# Varying a minibinder against a Bradyrhizobium SAVED domain-containing protein

Target sequence: MTFLTGVLIDDETSTLIFDWNRHQQKWRPLDAADDQKRFAIDGIDEGAAGAEEVALLVSVSYQVHAVGVAKKLAGIAQISLSLDGGLPDSHWSEDKQRALGQQFLETAIRSGNLGIRRIHRFLAAQNSVVFRFGCLYDKRNLPELIVYQYQREANPPYPWGILMPVSGRLKPEII

Starting binder: MRIKIFLEPEEHEGGRVTSRLKIQKGDKDYDLTLSLDPDGEITLTVDGEEYKNKEVAKTLKEILR

This is the structural model for those sequences.
């Protein structure tokens, strides 16, 4: 839902986003300097060639576990966008979040140019990252996007997703 | 002057997913709830007033304008 909320808001340029800081037990604005760290991109050229559908695993503050995704989506090629995993506080820069969101969008566009029609996206990040990615999302010239919801107790922990609206589709669908 | 957005955790109840936001715009505070139900209907509640579907994005943009 947080991603869809970002899509509906769309323009975040006049906003200051606060995320919950568990260590300090208070709301914190995205006030950190950009550390210039960016996603490493794996699997798009070699793994995605000739595929109609892919799984896009996006790991920001913690990792999306590829084995769990493969159990849910057997036989689907995987593309990975990953930072140095397991580092807390990697998301507190507004400029970094925009740059990471741009890498996500460019990867989705490039996937479409390779002939991919559907992206199953799994995102391991704090709410502010998820929201900002929603704000940057533009459905034009993109493959169909399903954004999966994390549920700790599920096996695998992604029991369902939201199919985002596309050209000719008026509303999202729970899958 | 920047509008402050506080992103609360998502809630999942009865096949419905809900996101809560607090928005501070100058001296004004808004409590927002956005939900998606199994039928794909989107509902925005702003301080007890409901908006649905196409009116949701319009209302959000007006609050953030």
């Amino acid at each position: 839902m947080t991603f869809l909320t970002g899509v509906l808001i769309d323009d975040e340029t006049s906003t200051l986003i606060f995320d919950w800081n568990r260590h300090q037990q208070k709301w914190r604005p995205l006030d950190a300097a950009d550390d210039q760290k960016r996603f490493a991109i794996d699997g798009i050229d070699e793994g995605a060639a000739g595929a109609e559908e892919v799984a896009l695993l996006v790991s920001v503050s913690y990792q999306v576990h590829a084995v769990g995704v493969a159990k849910k989506l057997a036989g689907i090629a995987q593309i990975s966008l990953s930072l140095d995993g397991g580092l807390p506080d990697s998301h507190w820069s507004e400029d970094k979040q925009r740059a990471l969101g741009q890498q996500f969008l460019e990867t989705a566009i490039r996937s479409g140019n390779l002939g991919i029609r559907r992206i199953h996206r799994f995102l391991a990040a704090q709410n502010s990252v998820v929201f900002r990615f929603g704000c940057l999302y533009d459905k034009r010239n993109l493959p169909e996007l399903i954004v999966y919801q994390y549920q700790r107790e599920a096996n695998p922990p992604y029991p369902w997703g939201i199919l985002m609206p596309v050209s000719g589709r008026l509303k999202p669908e729970i899958i | 002057m920047r509008i402050k957005i506080f992103l609360e955790p998502e809630e999942h109840e009865g096949g419905r997913v809900t996101s809560r936001l607090k928005i501070q715009k100058g001296d004004k505070d808004y409590d927002l709830t956005l939900s998606l139900d199994p039928d794909g209907e989107i509902t925005l509640t702003v301080d007890g007033e409901e908006y649905k579907n196409k009116e949701v994005a319009k209302t959000l943009k007006e609050i953030l304008r």

Every structure and binding outcome here was computed, and none was measured.

## 1. Positions 10, 19, 21 and 64

The first variant had aspartate in place of the binder's Glu10, isoleucine in place of Ser19, tryptophan in place of Leu21 and glutamate in place of Leu64. The old residues touched the target's Met1, Thr2, Thr5 and Ile9.

Computed binding was much weaker than for the starting design, which remained the baseline. Asp10 lost some contact with target Thr2, and Glu64 set a charge against the nonpolar target Ile9. Either may have hurt.

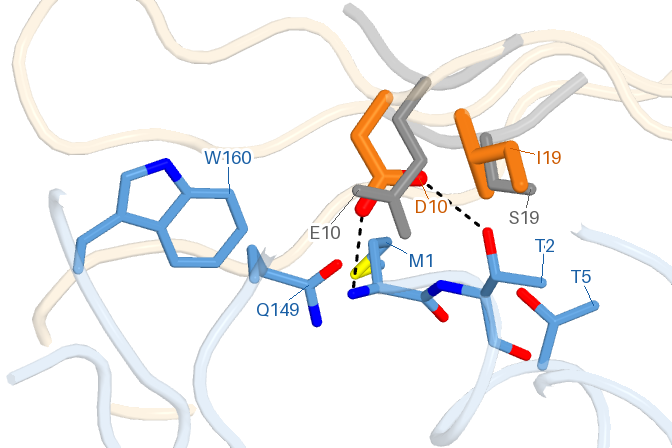
Aspartate 10 and isoleucine 19 near target Met1, Thr2 and Thr5, with old side chains gray, new ones orange and target residues blue. The close-ups each come from a single predicted structure, whose polar contacts are dashed; some don't hold up in repeat predictions, and the text doesn't count them.

## 2. Positions 1, 17, 19 and 21

Next came glutamine in place of the binder's Met1, threonine in place of Val17, leucine in place of Ser19 and methionine in place of Leu21. The first only grazed target Ser14; the others shared a strand facing target Met1, Thr5 and Trp160.

The predicted consequence was strengthened binding, and this became the baseline. Leu19 reached both target Met1 and Thr5, plausibly covering more nonpolar surface. Thr17 kept valine's partners, while Gln1 and Met21 made little contact.

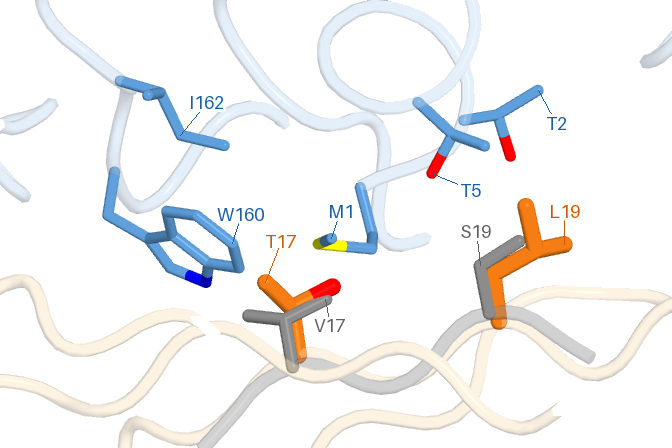
Threonine 17 and leucine 19 near target Met1, Thr5 and Trp160.

## 3. Positions 5 and 36

This variant had valine in place of Ile5, which touched target Thr15 and Phe131 from the first strand, and methionine in place of Leu36, which touched target Ile162, Pro172 and Ile174.

The predicted advantage went to the baseline. Met36 kept the same partners, but Val5 lost target Phe131, perhaps being too short.

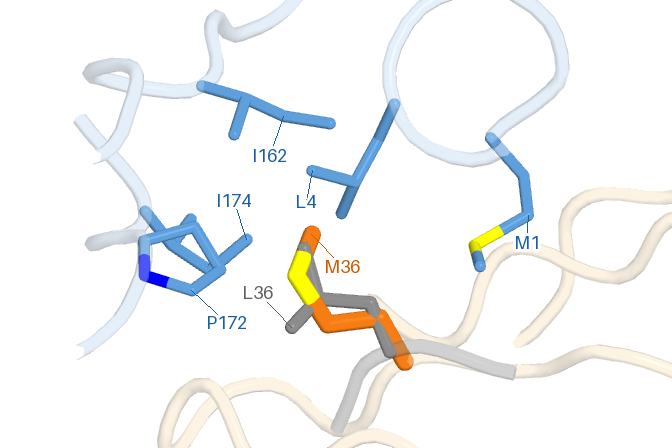
Methionine 36 near target Ile162, Pro172 and Ile174.

## 4. Positions 7, 12, 41 and 60

Alanine went in place of Leu7, asparagine in place of His12, arginine in place of Glu41 and tyrosine in place of Leu60. Leu7 had rested against target Asn127 and Phe131, His12 against target Gln151 and Trp160, and Leu60 against target Ile9; Glu41 was peripheral.

My read is a probable large loss in predicted affinity. Tyr60 added contacts, but Ala7 and Asn12 hardly reached the target, likely leaving its aromatic rings less covered.

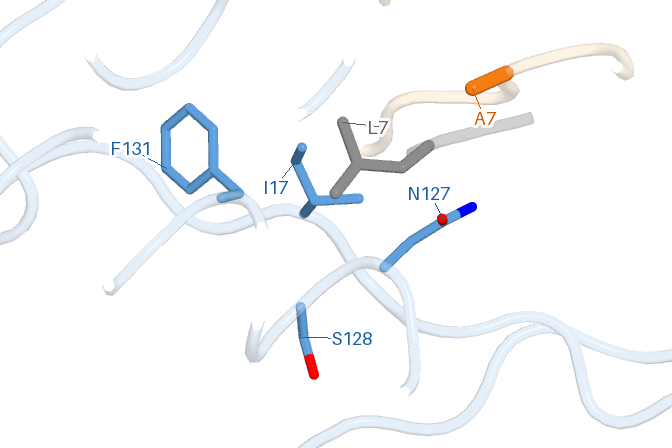
Alanine 7 near target Asn127 and Phe131.

## 5. Positions 10 and 64

Aspartate in place of Glu10, a loop residue hydrogen-bonded to target Met1 and Thr2, was paired with lysine in place of Leu64, a helix residue against target Ile9.

The calculation gave much weaker binding. Asp10 kept the hydrogen bonds but stopped packing against target Thr2. Lys64 bonded to the backbone of target Asp11, yet its charge may have suited neighbouring Ile9 poorly.

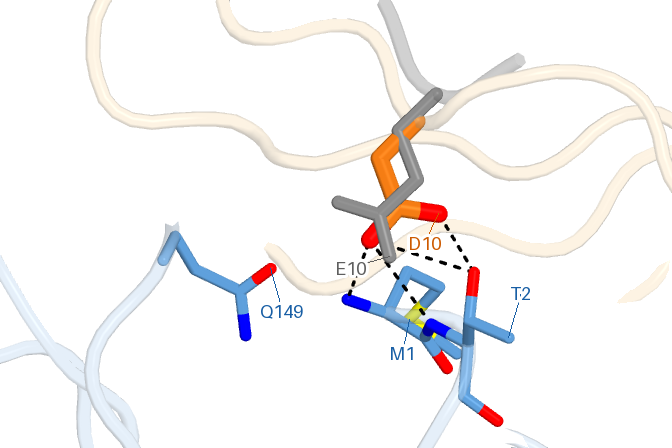
Aspartate 10 near target Met1 and Thr2.

## 6. Positions 2 and 10

Aspartate in place of Glu10 returned, with glutamine in place of Arg2. That loop arginine had formed a salt bridge with target Glu94 and bonded to the backbone of target Thr15.

The modelled consequence was weakened binding. Gln2 retained only packing against target Leu16, and Asp10 only a hydrogen bond to target Thr2. Both polar anchors appeared to have loosened.

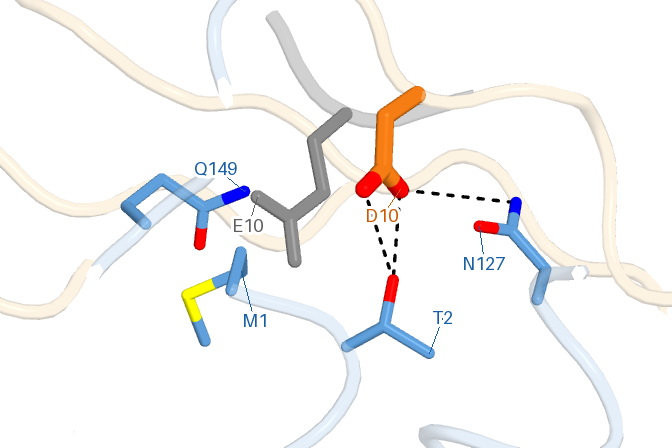
Aspartate 10 near target Met1, Thr2 and Gln149.

## 7. Positions 5 and 41

This variant had leucine in place of Ile5, the neighbour of target Thr15 and Phe131, and leucine in place of Glu41, which brushed target Lys171.

Predicted binding was about tied, so the baseline stayed. Leu41 made no lasting contact. Leu5 traded target Thr15 for Ile17 but held Phe131, suggesting that a similarly sized aliphatic side chain could serve.

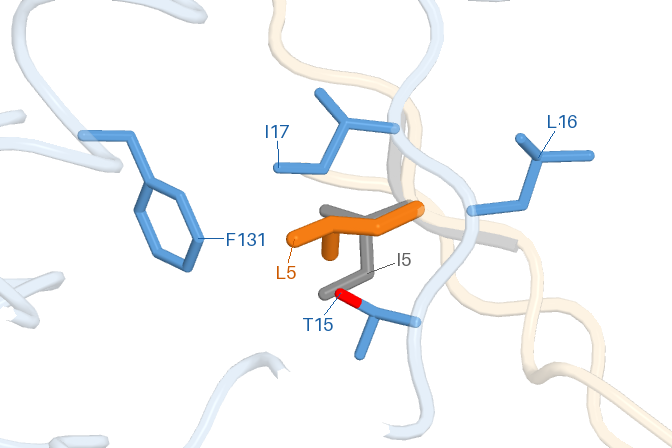
Leucine 5 near target Thr15, Ile17 and Phe131.

## 8. Positions 2, 19, 40 and 64

The substitutions were glutamine in place of Arg2, isoleucine in place of Leu19, alanine in place of Gly40 and glutamine in place of Leu64. Gly40 had merely skirted target Lys171 and Pro172; the others engaged target Glu94, Met1 and Ile9, respectively.

I read the prediction as a probable loss in affinity. The salt bridge vanished, Ile19 shifted to target Thr2, Ala40 made no stable contact, and Gln64 swapped packing for a hydrogen bond. Several losses may have added up.

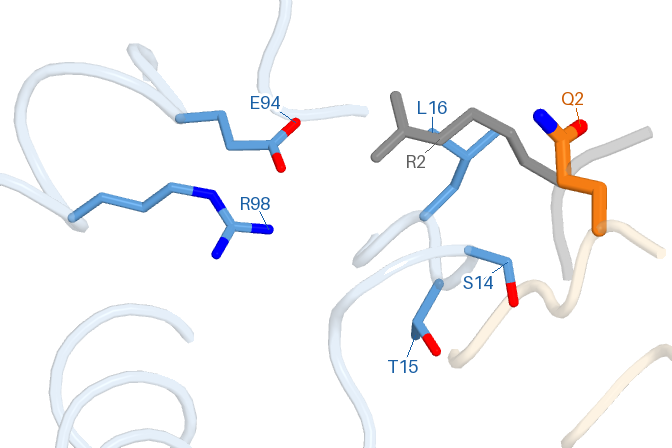
Glutamine 2 near target Thr15, Leu16, Glu94 and Arg98.

## 9. Positions 6 and 34

Methionine went in place of Phe6, against target Phe18 and Trp27, and phenylalanine in place of Leu34, against target Met1 and Thr5.

Computed binding was far weaker. Both residues kept their partners, so the contacts did not explain the size of the drop.

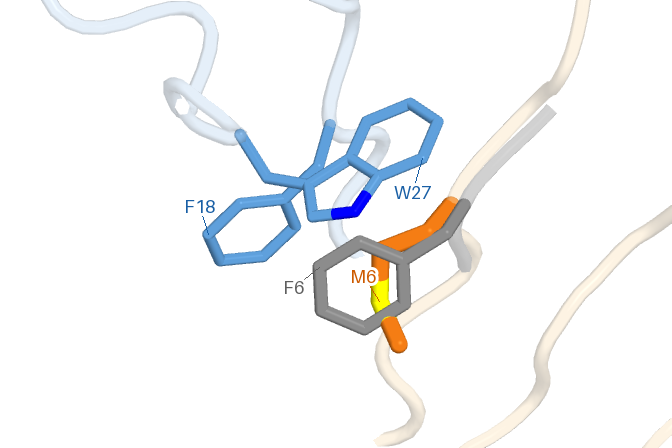
Methionine 6 near target Phe18 and Trp27.

## 10. Positions 4, 7, 35 and 37

This variant had isoleucine in place of Lys4, histidine in place of Leu7, arginine in place of Ser35 and serine in place of Asp37. Lys4 had touched target Phe18, and Leu7 target Asn127 and Phe131; the others were marginal.

The predicted consequence was greatly weakened binding. Ile4 and His7 scarcely met the target, and the binder's Arg2 lost its salt bridge, suggesting a poorly seated first strand.

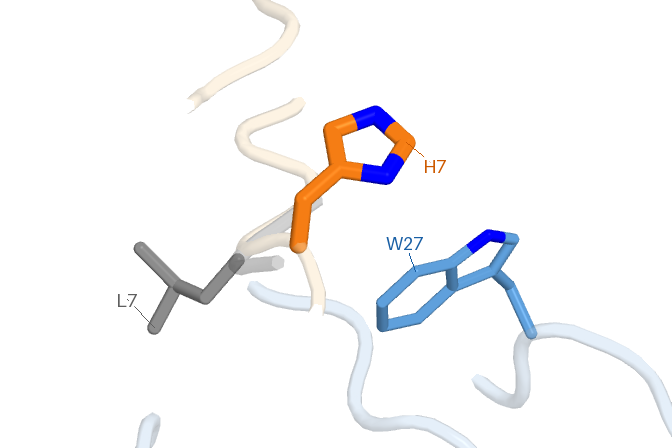
Histidine 7 near target Trp27, with the old binder laid onto the new pose.

## 11. Positions 2, 3, 10 and 17

Glutamine went in place of both Arg2 and Glu10, threonine in place of Ile3, and alanine in place of Thr17. Arg2 and Glu10 had anchored at target Glu94 and Thr2, Ile3 had paired backbones with target Ser14 and Leu16, and Thr17 had touched target Met1 and Trp160.

The prediction favored the baseline. The substituted positions lost the target's Glu94, Thr2 and Ser14, and Ala17 lost target Met1. A new bond from Gln10 to target Gln149 apparently could not compensate.

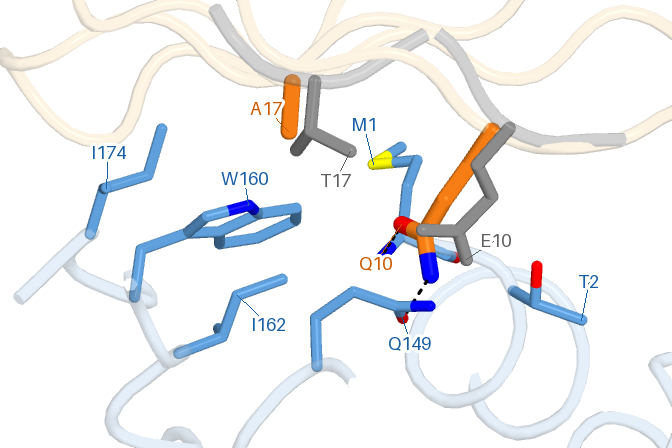
Glutamine 10 and alanine 17 near target Met1, Thr2, Gln149 and Trp160.

## 12. Positions 12 and 40

Phenylalanine in place of His12, which touched target Gln151 and Trp160, came with serine in place of Gly40, at the fringe of target Lys171 and Pro172.

My read is a probable gain in predicted affinity, and this became the baseline. Phe12 offered target Trp160 a nonpolar ring, while Ser40 packed against target Lys171 and hydrogen-bonded to the backbone of Pro172. Either could have helped.

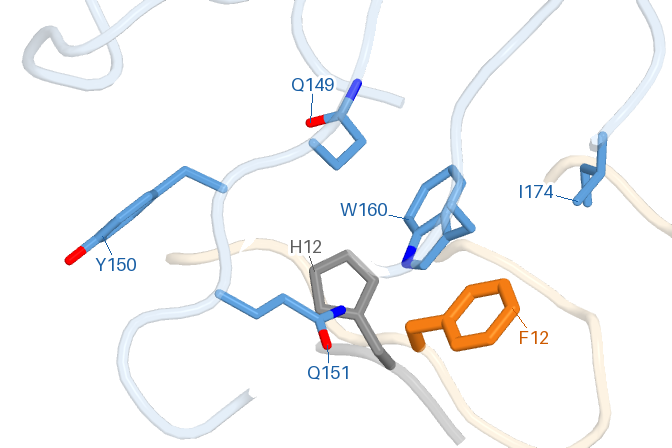
Phenylalanine 12 near target Gln151 and Trp160.

## 13. Positions 3, 15, 36 and 64

This variant had glutamine in place of Ile3, threonine in place of Gly15, valine in place of Leu36 and methionine in place of Leu64. Ile3 had paired with the target's backbone, Gly15 had grazed target Ile174, and the leucines had covered nonpolar patches at target Ile162 and Ile9.

Computed binding was weaker, although each new residue gained a contact. Val36 lost target Ile162 and the binder's Ser40 left target Lys171, which may have outweighed those gains.

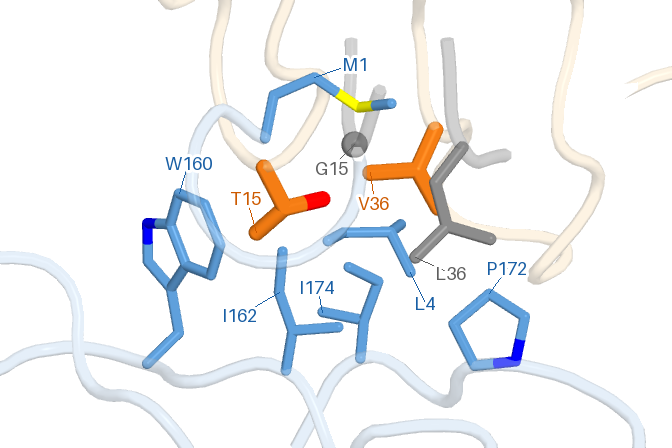
Valine 36 and threonine 15 near target Trp160, Ile162, Pro172 and Ile174.

## 14. Positions 5 and 7

Tyrosine went in place of Ile5 and phenylalanine in place of Leu7, both originally against target Phe131.

The modelled consequence was sharply weakened binding. Both rings kept their contacts and added target Ile17. Crowding was possible, but the contacts gave no clear cause.

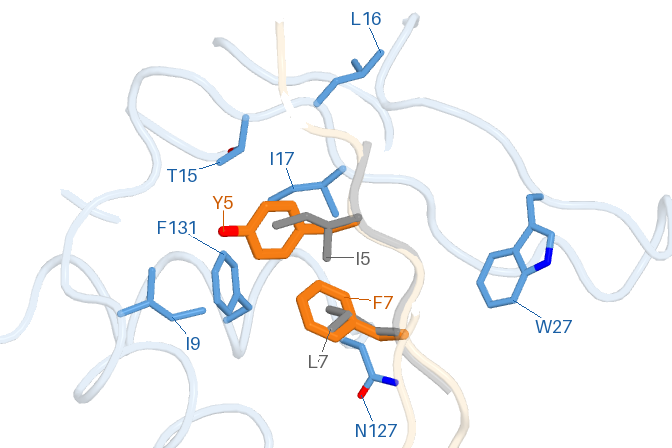
Tyrosine 5 and phenylalanine 7 near target Ile17, Asn127 and Phe131.

## 15. Positions 19 and 35

Valine in place of Leu19, which spanned target Met1 and Thr5, accompanied aspartate in place of Ser35, which only brushed target Met1.

The baseline held the predicted advantage. Asp35 stayed peripheral, while Val19, like isoleucine earlier, touched target Thr2 and missed Thr5. Leucine's shape may have fitted better.

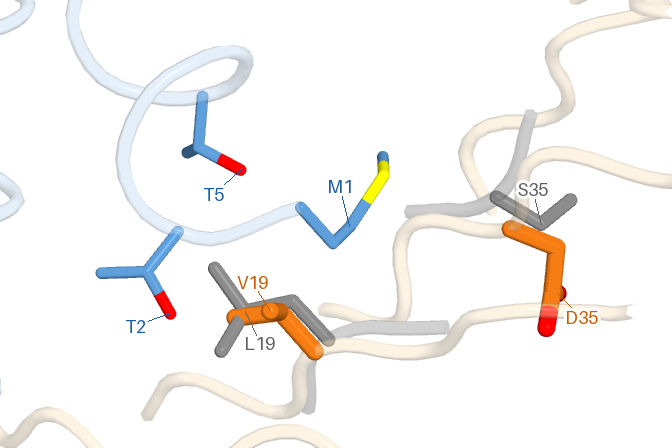
Valine 19 and aspartate 35 near target Met1, Thr2 and Thr5.

## 16. Positions 4, 6, 17 and 42

This variant had leucine in place of Lys4, methionine in place of Phe6, and tyrosine in place of both Thr17 and Ile42. The first pair had touched target Phe18, Thr17 target Met1 and Trp160, and Ile42 target Pro172.

I read this as a probable steep loss in predicted affinity. The tyrosines found new partners, but Tyr17 left target Trp160 and the binder's Arg2 lost its salt bridge. Added bulk may have shifted the fit.

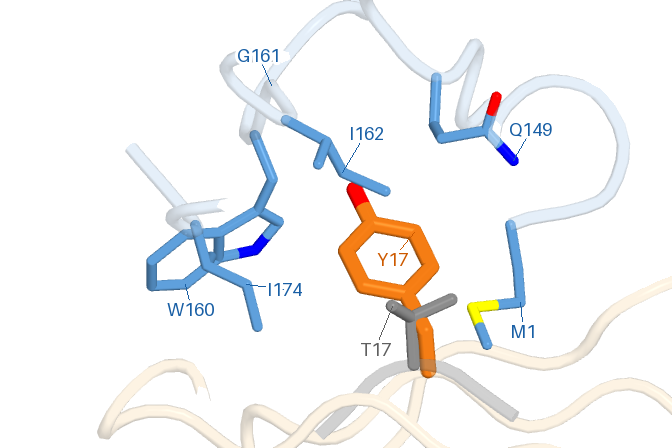
Tyrosine 17 near target Met1, Gln149, Ile162 and Ile174.

## What the predictions favor

Variant 12 was the best overall, with a confidently modelled interface and predicted binding far stronger than the start. It carried Gln1, Thr17, Leu19 and Met21 from variant 2, plus Phe12 and Ser40.

Final binder: QRIKIFLEPEEFEGGRTTLRMKIQKGDKDYDLTLSLDPDSEITLTVDGEEYKNKEVAKTLKEILR

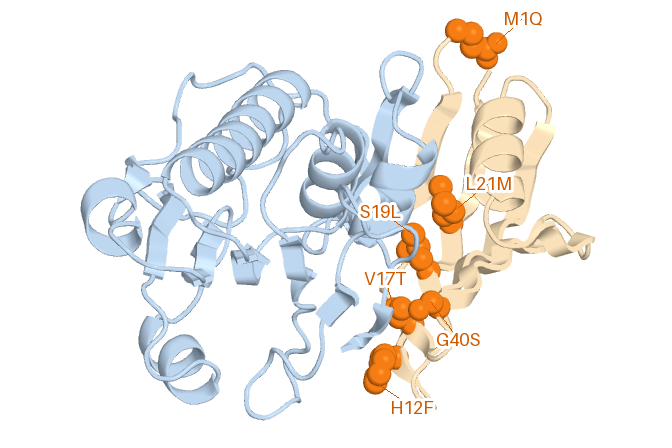
The final complex, with the target pale blue, the binder pale orange and side chains that differ from the start as orange spheres.

No substitution was tested alone, so these preferences are inferences. The predictions favor a first strand paired with the target's backbone at Ser14, Leu16 and Phe18. That strand suits isoleucine or leucine at 5 and leucine at 7 against target Phe131, with phenylalanine at 6 against target Phe18 and Trp27. Long charged side chains flank it: Arg2 for target Glu94 and Glu10 for target Met1 and Thr2.

Elsewhere, they favor binder Phe12 and a compact residue at 17 beside target Trp160, and Ser40 for the backbone of target Pro172. Leucines suit 19 and 34 over target Met1 and Thr5, 36 at target Ile162, and 60 and 64 at target Ile9.

They disfavor shortening the polar anchors, putting charge at 64, and shrinking or enlarging the aliphatic residues at 5 and 7. Extra contacts alone were no reliable sign of tighter predicted binding.